# A nanobody against the helix and strand of uS10

The surface this nanobody covers on small ribosomal subunit protein uS10 consists of a helix, a beta strand and the loop that joins them. Hydrophobic side chains lie among polar ones, with a lysine on the helix, a glutamate on the strand, and backbone groups available for hydrogen bonding.

Target sequence: MAFKDSGKTPVEPEVAIHRIRITLTSRNVKSLEKVCADLIRGAKEKNLKVKGPVRMPTKTLRITTRKTPCGEGSKTWDRFQMRIHKRLIDLHSPSEIVKQITSISIEPGVEVEVTIADA

Starting nanobody: QVQLVESGGGSVQPGESLRLSCQASGRNFRMGIMAWYRQAPGKQRELVARINSDGSPEYGDSAWGRFTISRDNTRNTVYLQMTSLNVEDTAVYYCNGNVTRGYNDLHYRVYWGRGTQVTVSS

The predicted pose of the binder on its target:
Amino acid sequence: MAFKDSGKTPVEPEVAIHRIRITLTSRNVKSLEKVCADLIRGAKEKNLKVKGPVRMPTKTLRITTRKTPCGEGSKTWDRFQMRIHKRLIDLHSPSEIVKQITSISIEPGVEVEVTIADA
Amino acid sequence: QVQLVESGGGSVQPGESLRLSCQASGRNFRMGIMAWYRQAPGKQRELVARINSDGSPEYGDSAWGRFTISRDNTRNTVYLQMTSLNVEDTAVYYCNGNVTRGYNDLHYRVYWGRGTQVTVSS
Repeated sequence: MAFKDSGKTPVEPEVAIHRIRITLTSRNVKSLEKVCADLIRGAKEKNLKVKGPVRMPTKTLRITTRKTPCGEGSKTWDRFQMRIHKRLIDLHSPSEIVKQITSISIEPGVEVEVTIADA
Repeated sequence: QVQLVESGGGSVQPGESLRLSCQASGRNFRMGIMAWYRQAPGKQRELVARINSDGSPEYGDSAWGRFTISRDNTRNTVYLQMTSLNVEDTAVYYCNGNVTRGYNDLHYRVYWGRGTQVTVSS
């Protein structure tokens, strides 16, 4: 009794199913969470298997700039910290479907990169 | 990296036409599914038109019958021809798309342009 599934009628369309990782980054955690939720909802509407979102370590950027145009000889530097939040979503899907999902649910300010493992 | 740059926005009177352009610039890339969205003040961003890689278009409710999306892959440009404009079309129009980088069509990033203002007023 092996793994085989003889006698079943397979789906005739040969659409390649890929392991797909969607990487989302944003400075705005609320926008990031909204986009993640929208992507997961879209994937579930397409009957896709979805894992995530997985929270990745937040990256902190430090920016130093002049505070005023006319410093008077004392130090007038501003230091800002910027946090970049990152999430991963994994799914198995035809690439065309993922392109549709990511086109519908993405906001400005949320960067999206889709990487597709081998077919 | 790849950048999407919109152009062609401006102020027009009701009934007039505008043509928006979105040019993708960069190296070793191809445009995938491209789209125009718009956001009027106080409203949510909405899809105006989408064009698939094969050139087949899809239109949002607000654009039906008045706008035409097209693409020129040789120039890496997507166009939105808007006709019969009215005041309700006043918004910032954004180009959006997935762009495949390098040699592998299976890897892409989603890009947004900065937007171009369209104002329809008399």

Every structure here is a model, and every binding effect is a prediction rather than a measurement. Residues are numbered sequentially along each chain, without an antibody numbering scheme.

At the start, the binder's CDR3 loop runs alongside the strand, with Leu106, Tyr108 and Val110 pairing backbone to backbone with target Ile116, Val114 and Val112. Framework residues Arg45 and Trp112 rest against the target's connecting loop. Each design below changes the baseline, meaning the best binder so far.

## CDR3 along the strand

With tyrosine in place of Leu106 and proline in place of Tyr108, the complex shows impaired predicted binding. In the baseline, Leu106 lies against target His18 and Ile116, while Tyr108 pairs with the strand and hydrogen-bonds to the helix. The variant cannot be placed reliably, so its contacts are unknown. Proline lacks a backbone NH and plausibly disrupts the pairing, though either swap could be responsible. Neither is kept.

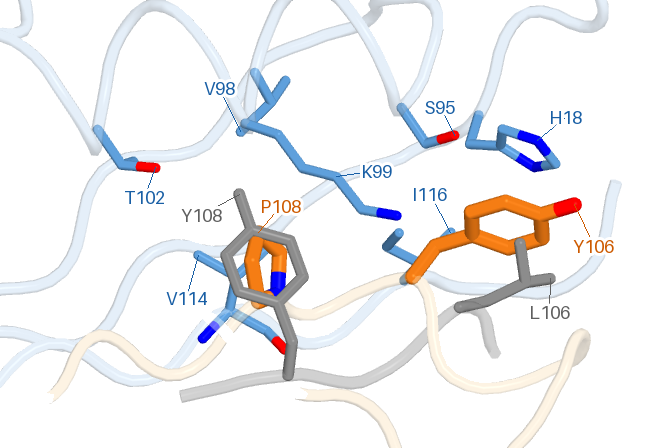
Tyrosine in place of Leu106 and proline in place of Tyr108, laid onto the earlier pose, with old side chains gray, new ones orange and target residues, including His18, Val114 and Ile116, blue. Throughout, dashed lines are the polar contacts of just the one model drawn; the text counts only contacts that most of the models share.

With just phenylalanine in place of Tyr108, the binder is predicted to perform like the baseline. Removing the hydroxyl costs hydrogen bonds to target Thr102 and the backbone of Val98 and Lys99. The ring still contacts target Lys99 and Val114 and now leans on Val98, while binder Asn98 gains a hydrogen bond to the Lys99 backbone. Gains and losses may cancel, and the baseline stands.

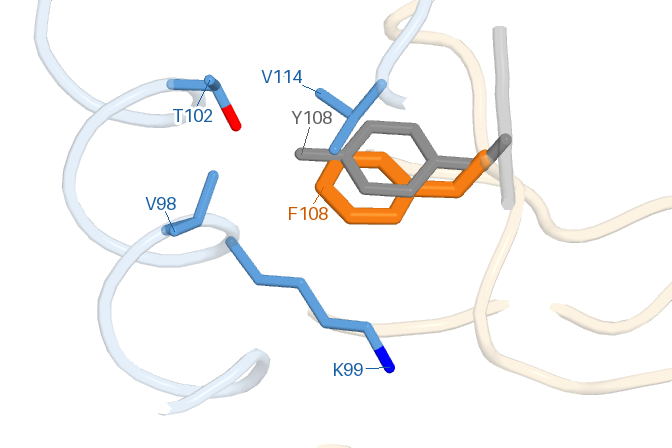
Phenylalanine in place of Tyr108, with target Val98, Lys99, Thr102 and Val114.

Putting phenylalanine in place of Tyr108 and isoleucine in place of Val110 leaves the modeled grip about the same. The ring behaves as before, and the larger isoleucine reaches target Thr102 as well as Val112. Elsewhere, binder Tyr37 meets target Ile106, but binder Asn98 loses its contact with target Lys99. The swaps are not carried forward.

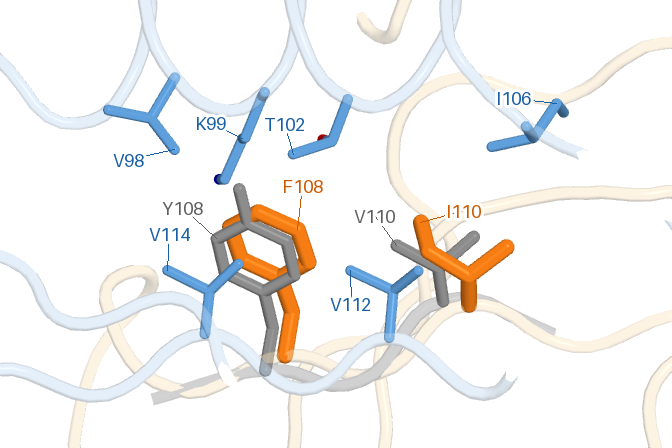
Phenylalanine in place of Tyr108 and isoleucine in place of Val110, with target Lys99, Thr102, Val112 and Val114.

## Across CDR3 and into CDR2

With aspartate in place of Tyr103, predicted binding is essentially unchanged. Neither side chain at this CDR3 position makes a lasting contact with the target, which probably explains why such different chemistry matters so little. Tyrosine stays.

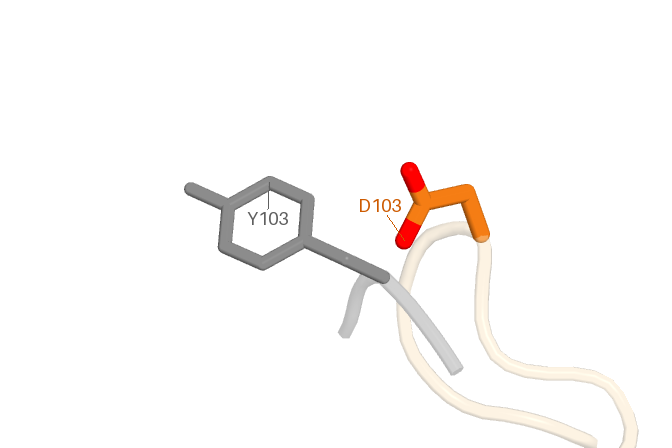
Aspartate in place of Tyr103, with no target residue near enough to draw.

Given tyrosine in place of both Arg50 and Arg109, the binder is predicted to underperform the baseline. Arg50 in CDR2 only grazes target Ser103 and Ile104, whereas Arg109 in CDR3 forms a salt bridge with target Glu113. No dependable pose emerges for the variant. Losing that charge pair is a likely cost, but the two swaps are not separated, and both are dropped.

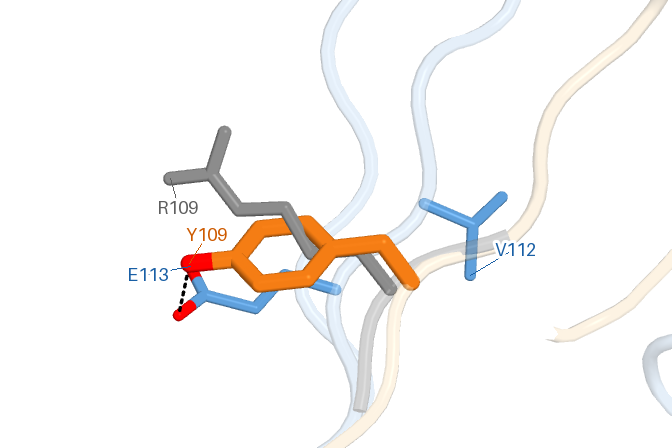
Tyrosine in place of Arg109, with target Val112 and Glu113.

Introducing tyrosine in place of Asn96 and methionine in place of Tyr108 loosens the predicted grip. Asn96, early in CDR3, has only a glancing contact with target Ser103, and the variant's placement is uncertain. A bulky tyrosine may fit poorly there, or flexible methionine may be a poor substitute for a flat ring between helix and strand. The baseline is retained.

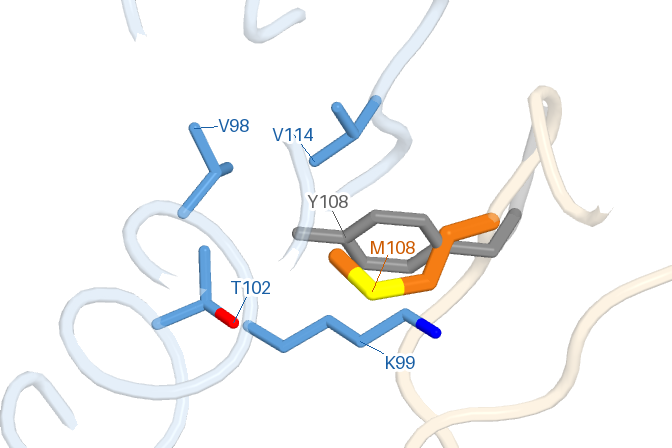
Methionine in place of Tyr108, with target Val98, Lys99, Thr102 and Val114.

With aspartate in place of both Leu106 and Tyr108, the complex shows weaker computed binding. The original side chains cover hydrophobic target residues Ile116 and Val114. Burying carboxylates there would strip them of water with little in return, a reasonable explanation although there is no trustworthy pose to confirm it. This design is set aside.

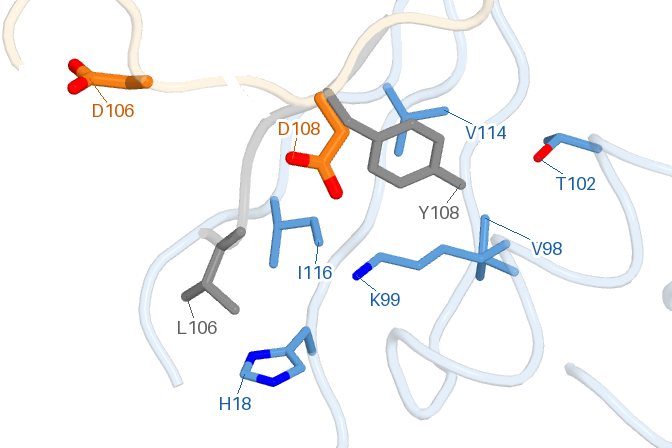
Aspartate in place of Leu106 and Tyr108, laid onto the earlier pose, with target His18, Lys99, Val114 and Ile116.

## Facing the helix

Carrying glutamate in place of Ser53, the binder is predicted to outperform the baseline. This CDR2 serine has no stable target contact, but the longer, negatively charged glutamate forms a salt bridge with target Lys99. Binder Ile33 also gains contact with target Ser103, and binder Tyr37 with target Ile106. The new charge pair is the likeliest source of the gain, and Glu53 joins the baseline.

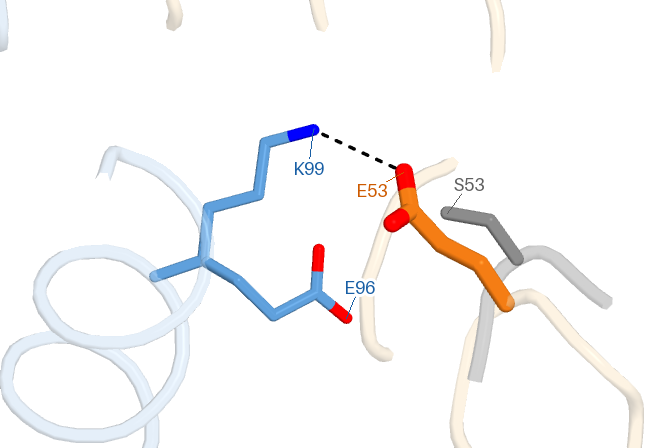
Glutamate in place of Ser53, with target Glu96 and Lys99.

Grafting phenylalanine in place of Tyr108 onto this baseline improves its predicted grip. Hydrogen bonds to target Thr102 and the Val98 backbone give way to close packing against both residues, and the pairing with target Val114 survives. The same swap is neutral in the starting design, where the ring lacks this packing against Thr102, so Glu53 may help seat the binder in a way that suits a nonpolar ring. Phe108 is kept.

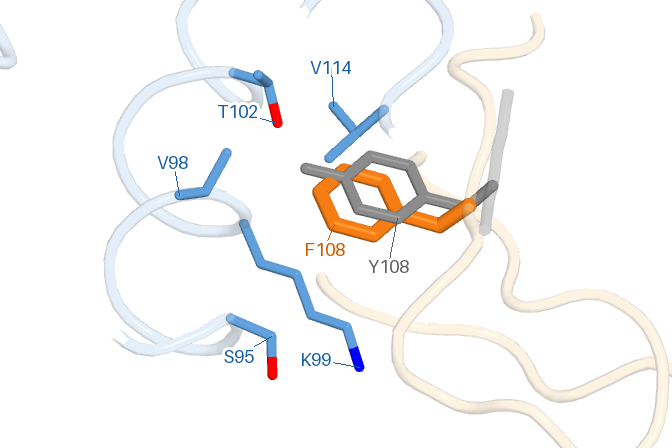
Phenylalanine in place of Tyr108, with target Val98, Lys99, Thr102 and Val114.

## Side chains beside the strand

With isoleucine in place of Val110, the complex shows about the same predicted binding. Both residues touch target Val112 and pair with its backbone. The extra carbon finds no new partner, and binder Asn98 loses its hydrogen bond to the backbone of target Lys99. The baseline keeps valine.

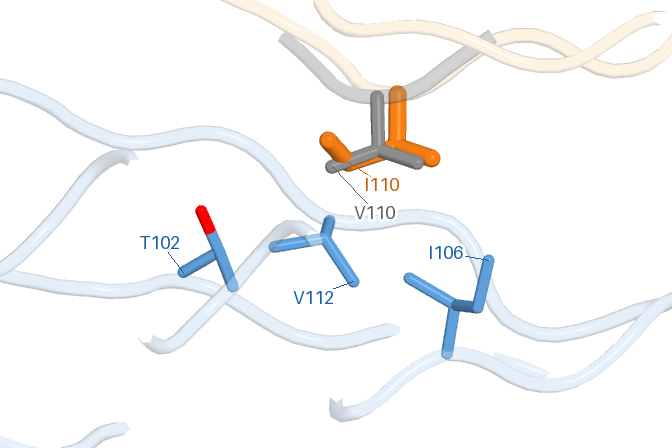
Isoleucine in place of Val110, with target Thr102, Ile106 and Val112.

Given leucine in place of Asp105 and tyrosine in place of Arg109, the binder is predicted to fall far below the baseline. Asp105 in CDR3 only brushes target Ser95 and Lys99, while Arg109 bridges to target Glu113. Each swap removes a charge near an opposite one on the target. That could explain the large drop, though the variant's pose is too uncertain to read. Neither swap is adopted.

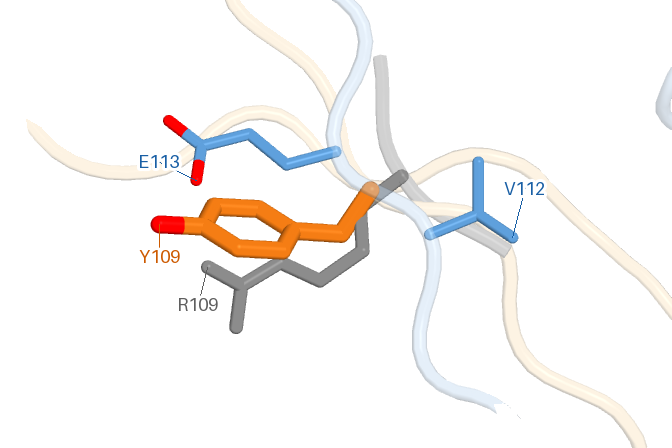
Tyrosine in place of Arg109, with target Val112 and Glu113.

Putting threonine in place of His107 and isoleucine in place of Val110 leaves the expected grip essentially unchanged. In CDR3, threonine lies against target Thr115 as histidine does, and isoleucine preserves the contacts with target Val112. Binder Asn98 loses its hydrogen bond to target Lys99, and binder Phe108 loses contact with target Thr102. The baseline stays as it is.

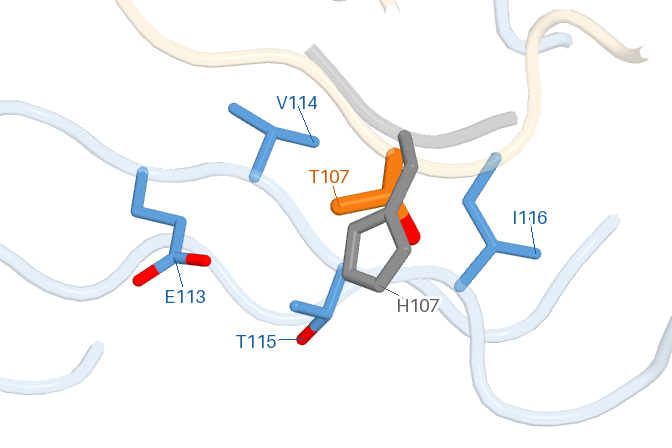
Threonine in place of His107, with target Glu113, Val114, Thr115 and Ile116.

## Between helix and strand

With threonine in place of Glu58 and glutamine in place of Asn98, the complex shows improved predicted binding. Position 58 in CDR2 has no persistent target contact before or after. In CDR3, glutamine keeps asparagine's contacts with target Lys99 and, being one carbon longer, also hydrogen-bonds to target Thr102. Binder Leu106 gains contact with target Ser95, while Phe108 loses target Val98. The added hydrogen bond is an appealing explanation, but an indirect effect of Thr58 cannot be excluded. Both swaps enter the baseline.

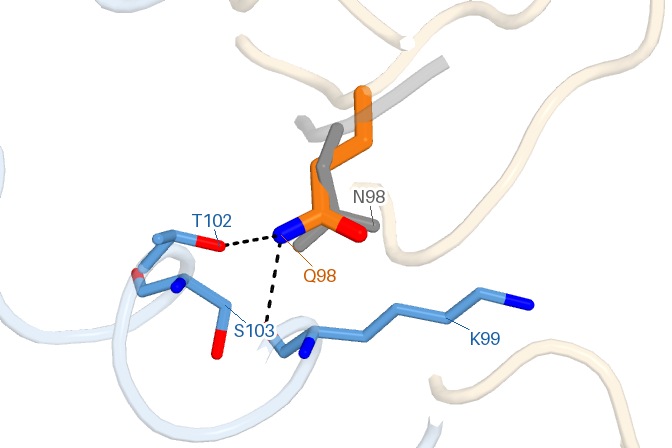
Glutamine in place of Asn98, with target Lys99, Thr102 and Ser103.

Carrying glycine in place of Asp105 and leucine in place of Arg109, the binder is expected to underperform the baseline. Asp105 now has its own salt bridge to target Lys99, which glycine hardly reaches. Leucine still rests against target Glu113 but cannot pair with its charge. The lost salt bridges probably matter, and glycine may also make the loop floppier. Both swaps are discarded.

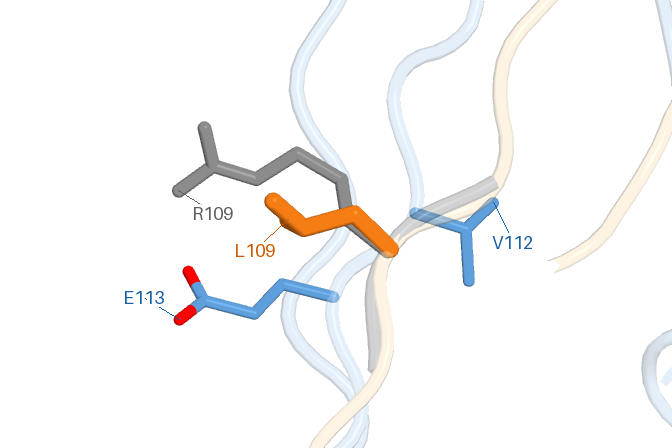
Leucine in place of Arg109, with target Val112 and Glu113.

Introducing tyrosine in place of Phe108 and aspartate in place of Arg109 loosens the modeled grip. Tyrosine regains its hydrogen bond to target Thr102, but aspartate puts a negative charge beside target Glu113. Binder Arg101 takes over the salt bridge there, while binder Asp105 loses its bridge to target Lys99. Repulsion is a likely cost, and undoing the phenylalanine swap may add to it. The baseline holds.

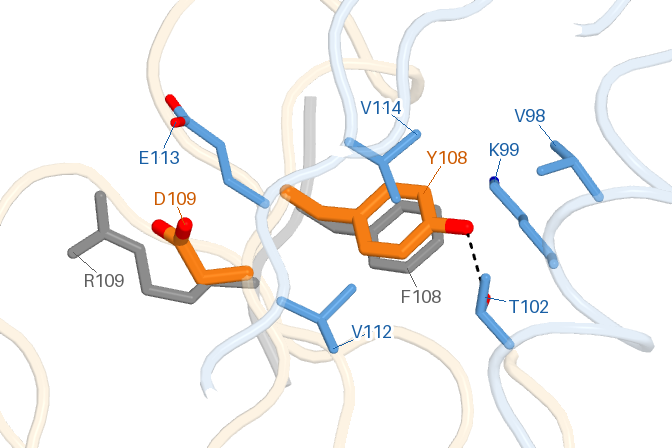
Tyrosine in place of Phe108 and aspartate in place of Arg109, with target Lys99, Thr102, Glu113 and Val114.

With threonine in place of His107 and isoleucine in place of Val110, the complex now shows improved predicted binding. Threonine keeps the contact with target Thr115 and a hydrogen bond to the Ile116 backbone, though it gives up histidine's packing against Ile116. Isoleucine adds target Thr102 to its contacts. This pair is neutral before Thr58 and Gln98 arrive, so its value seems to depend on them. Reaching Thr102 is at most a partial explanation, since an earlier isoleucine design does so without benefit. Both swaps are kept.

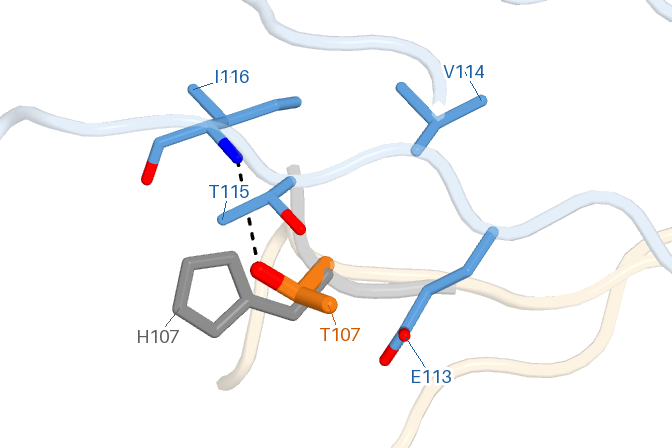
Threonine in place of His107, with target Glu113, Val114, Thr115 and Ile116.

## The whole interface

The best design combines Glu53, Thr58, Gln98, Thr107, Phe108 and Ile110. It is predicted to bind far better than the starting nanobody, and its interface is modeled with confidence.

Best design: QVQLVESGGGSVQPGESLRLSCQASGRNFRMGIMAWYRQAPGKQRELVARINEDGSPTYGDSAWGRFTISRDNTRNTVYLQMTSLNVEDTAVYYCNGQVTRGYNDLTFRIYWGRGTQVTVSS

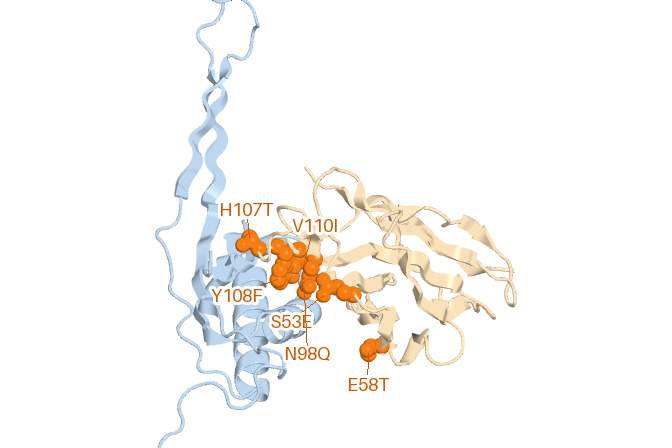
The whole final complex, with the target pale blue, the binder pale orange and side chains that differ from the start as orange spheres.

The predictions favor a binder whose CDR3 pairs with the target strand and covers its hydrophobic side chains: leucine at 106 against target Ile116, an aromatic ring at 108 between target Lys99 and Val114, and a branched hydrophobic residue at 110 against target Val112. Framework residues Tyr37, Arg45 and Trp112 cover the connecting loop, though no swap tests them.

Around that core, they favor complementary charges, with glutamate at binder position 53 for target Lys99 and arginine at 109 for target Glu113. Binder Asp105 also looks worth keeping, and Gln98, introduced together with Thr58, offers a polar reach to target Thr102. Subtler choices, namely Phe108 and the Thr107 and Ile110 pair, help only once other swaps are present.

The models disfavor designs with proline, methionine or aspartate at binder position 108, with tyrosine or aspartate at 106, or without Arg109. Each of those designs carries a second swap, so these cautions rest on a recurring pattern and on chemistry rather than on isolated effects.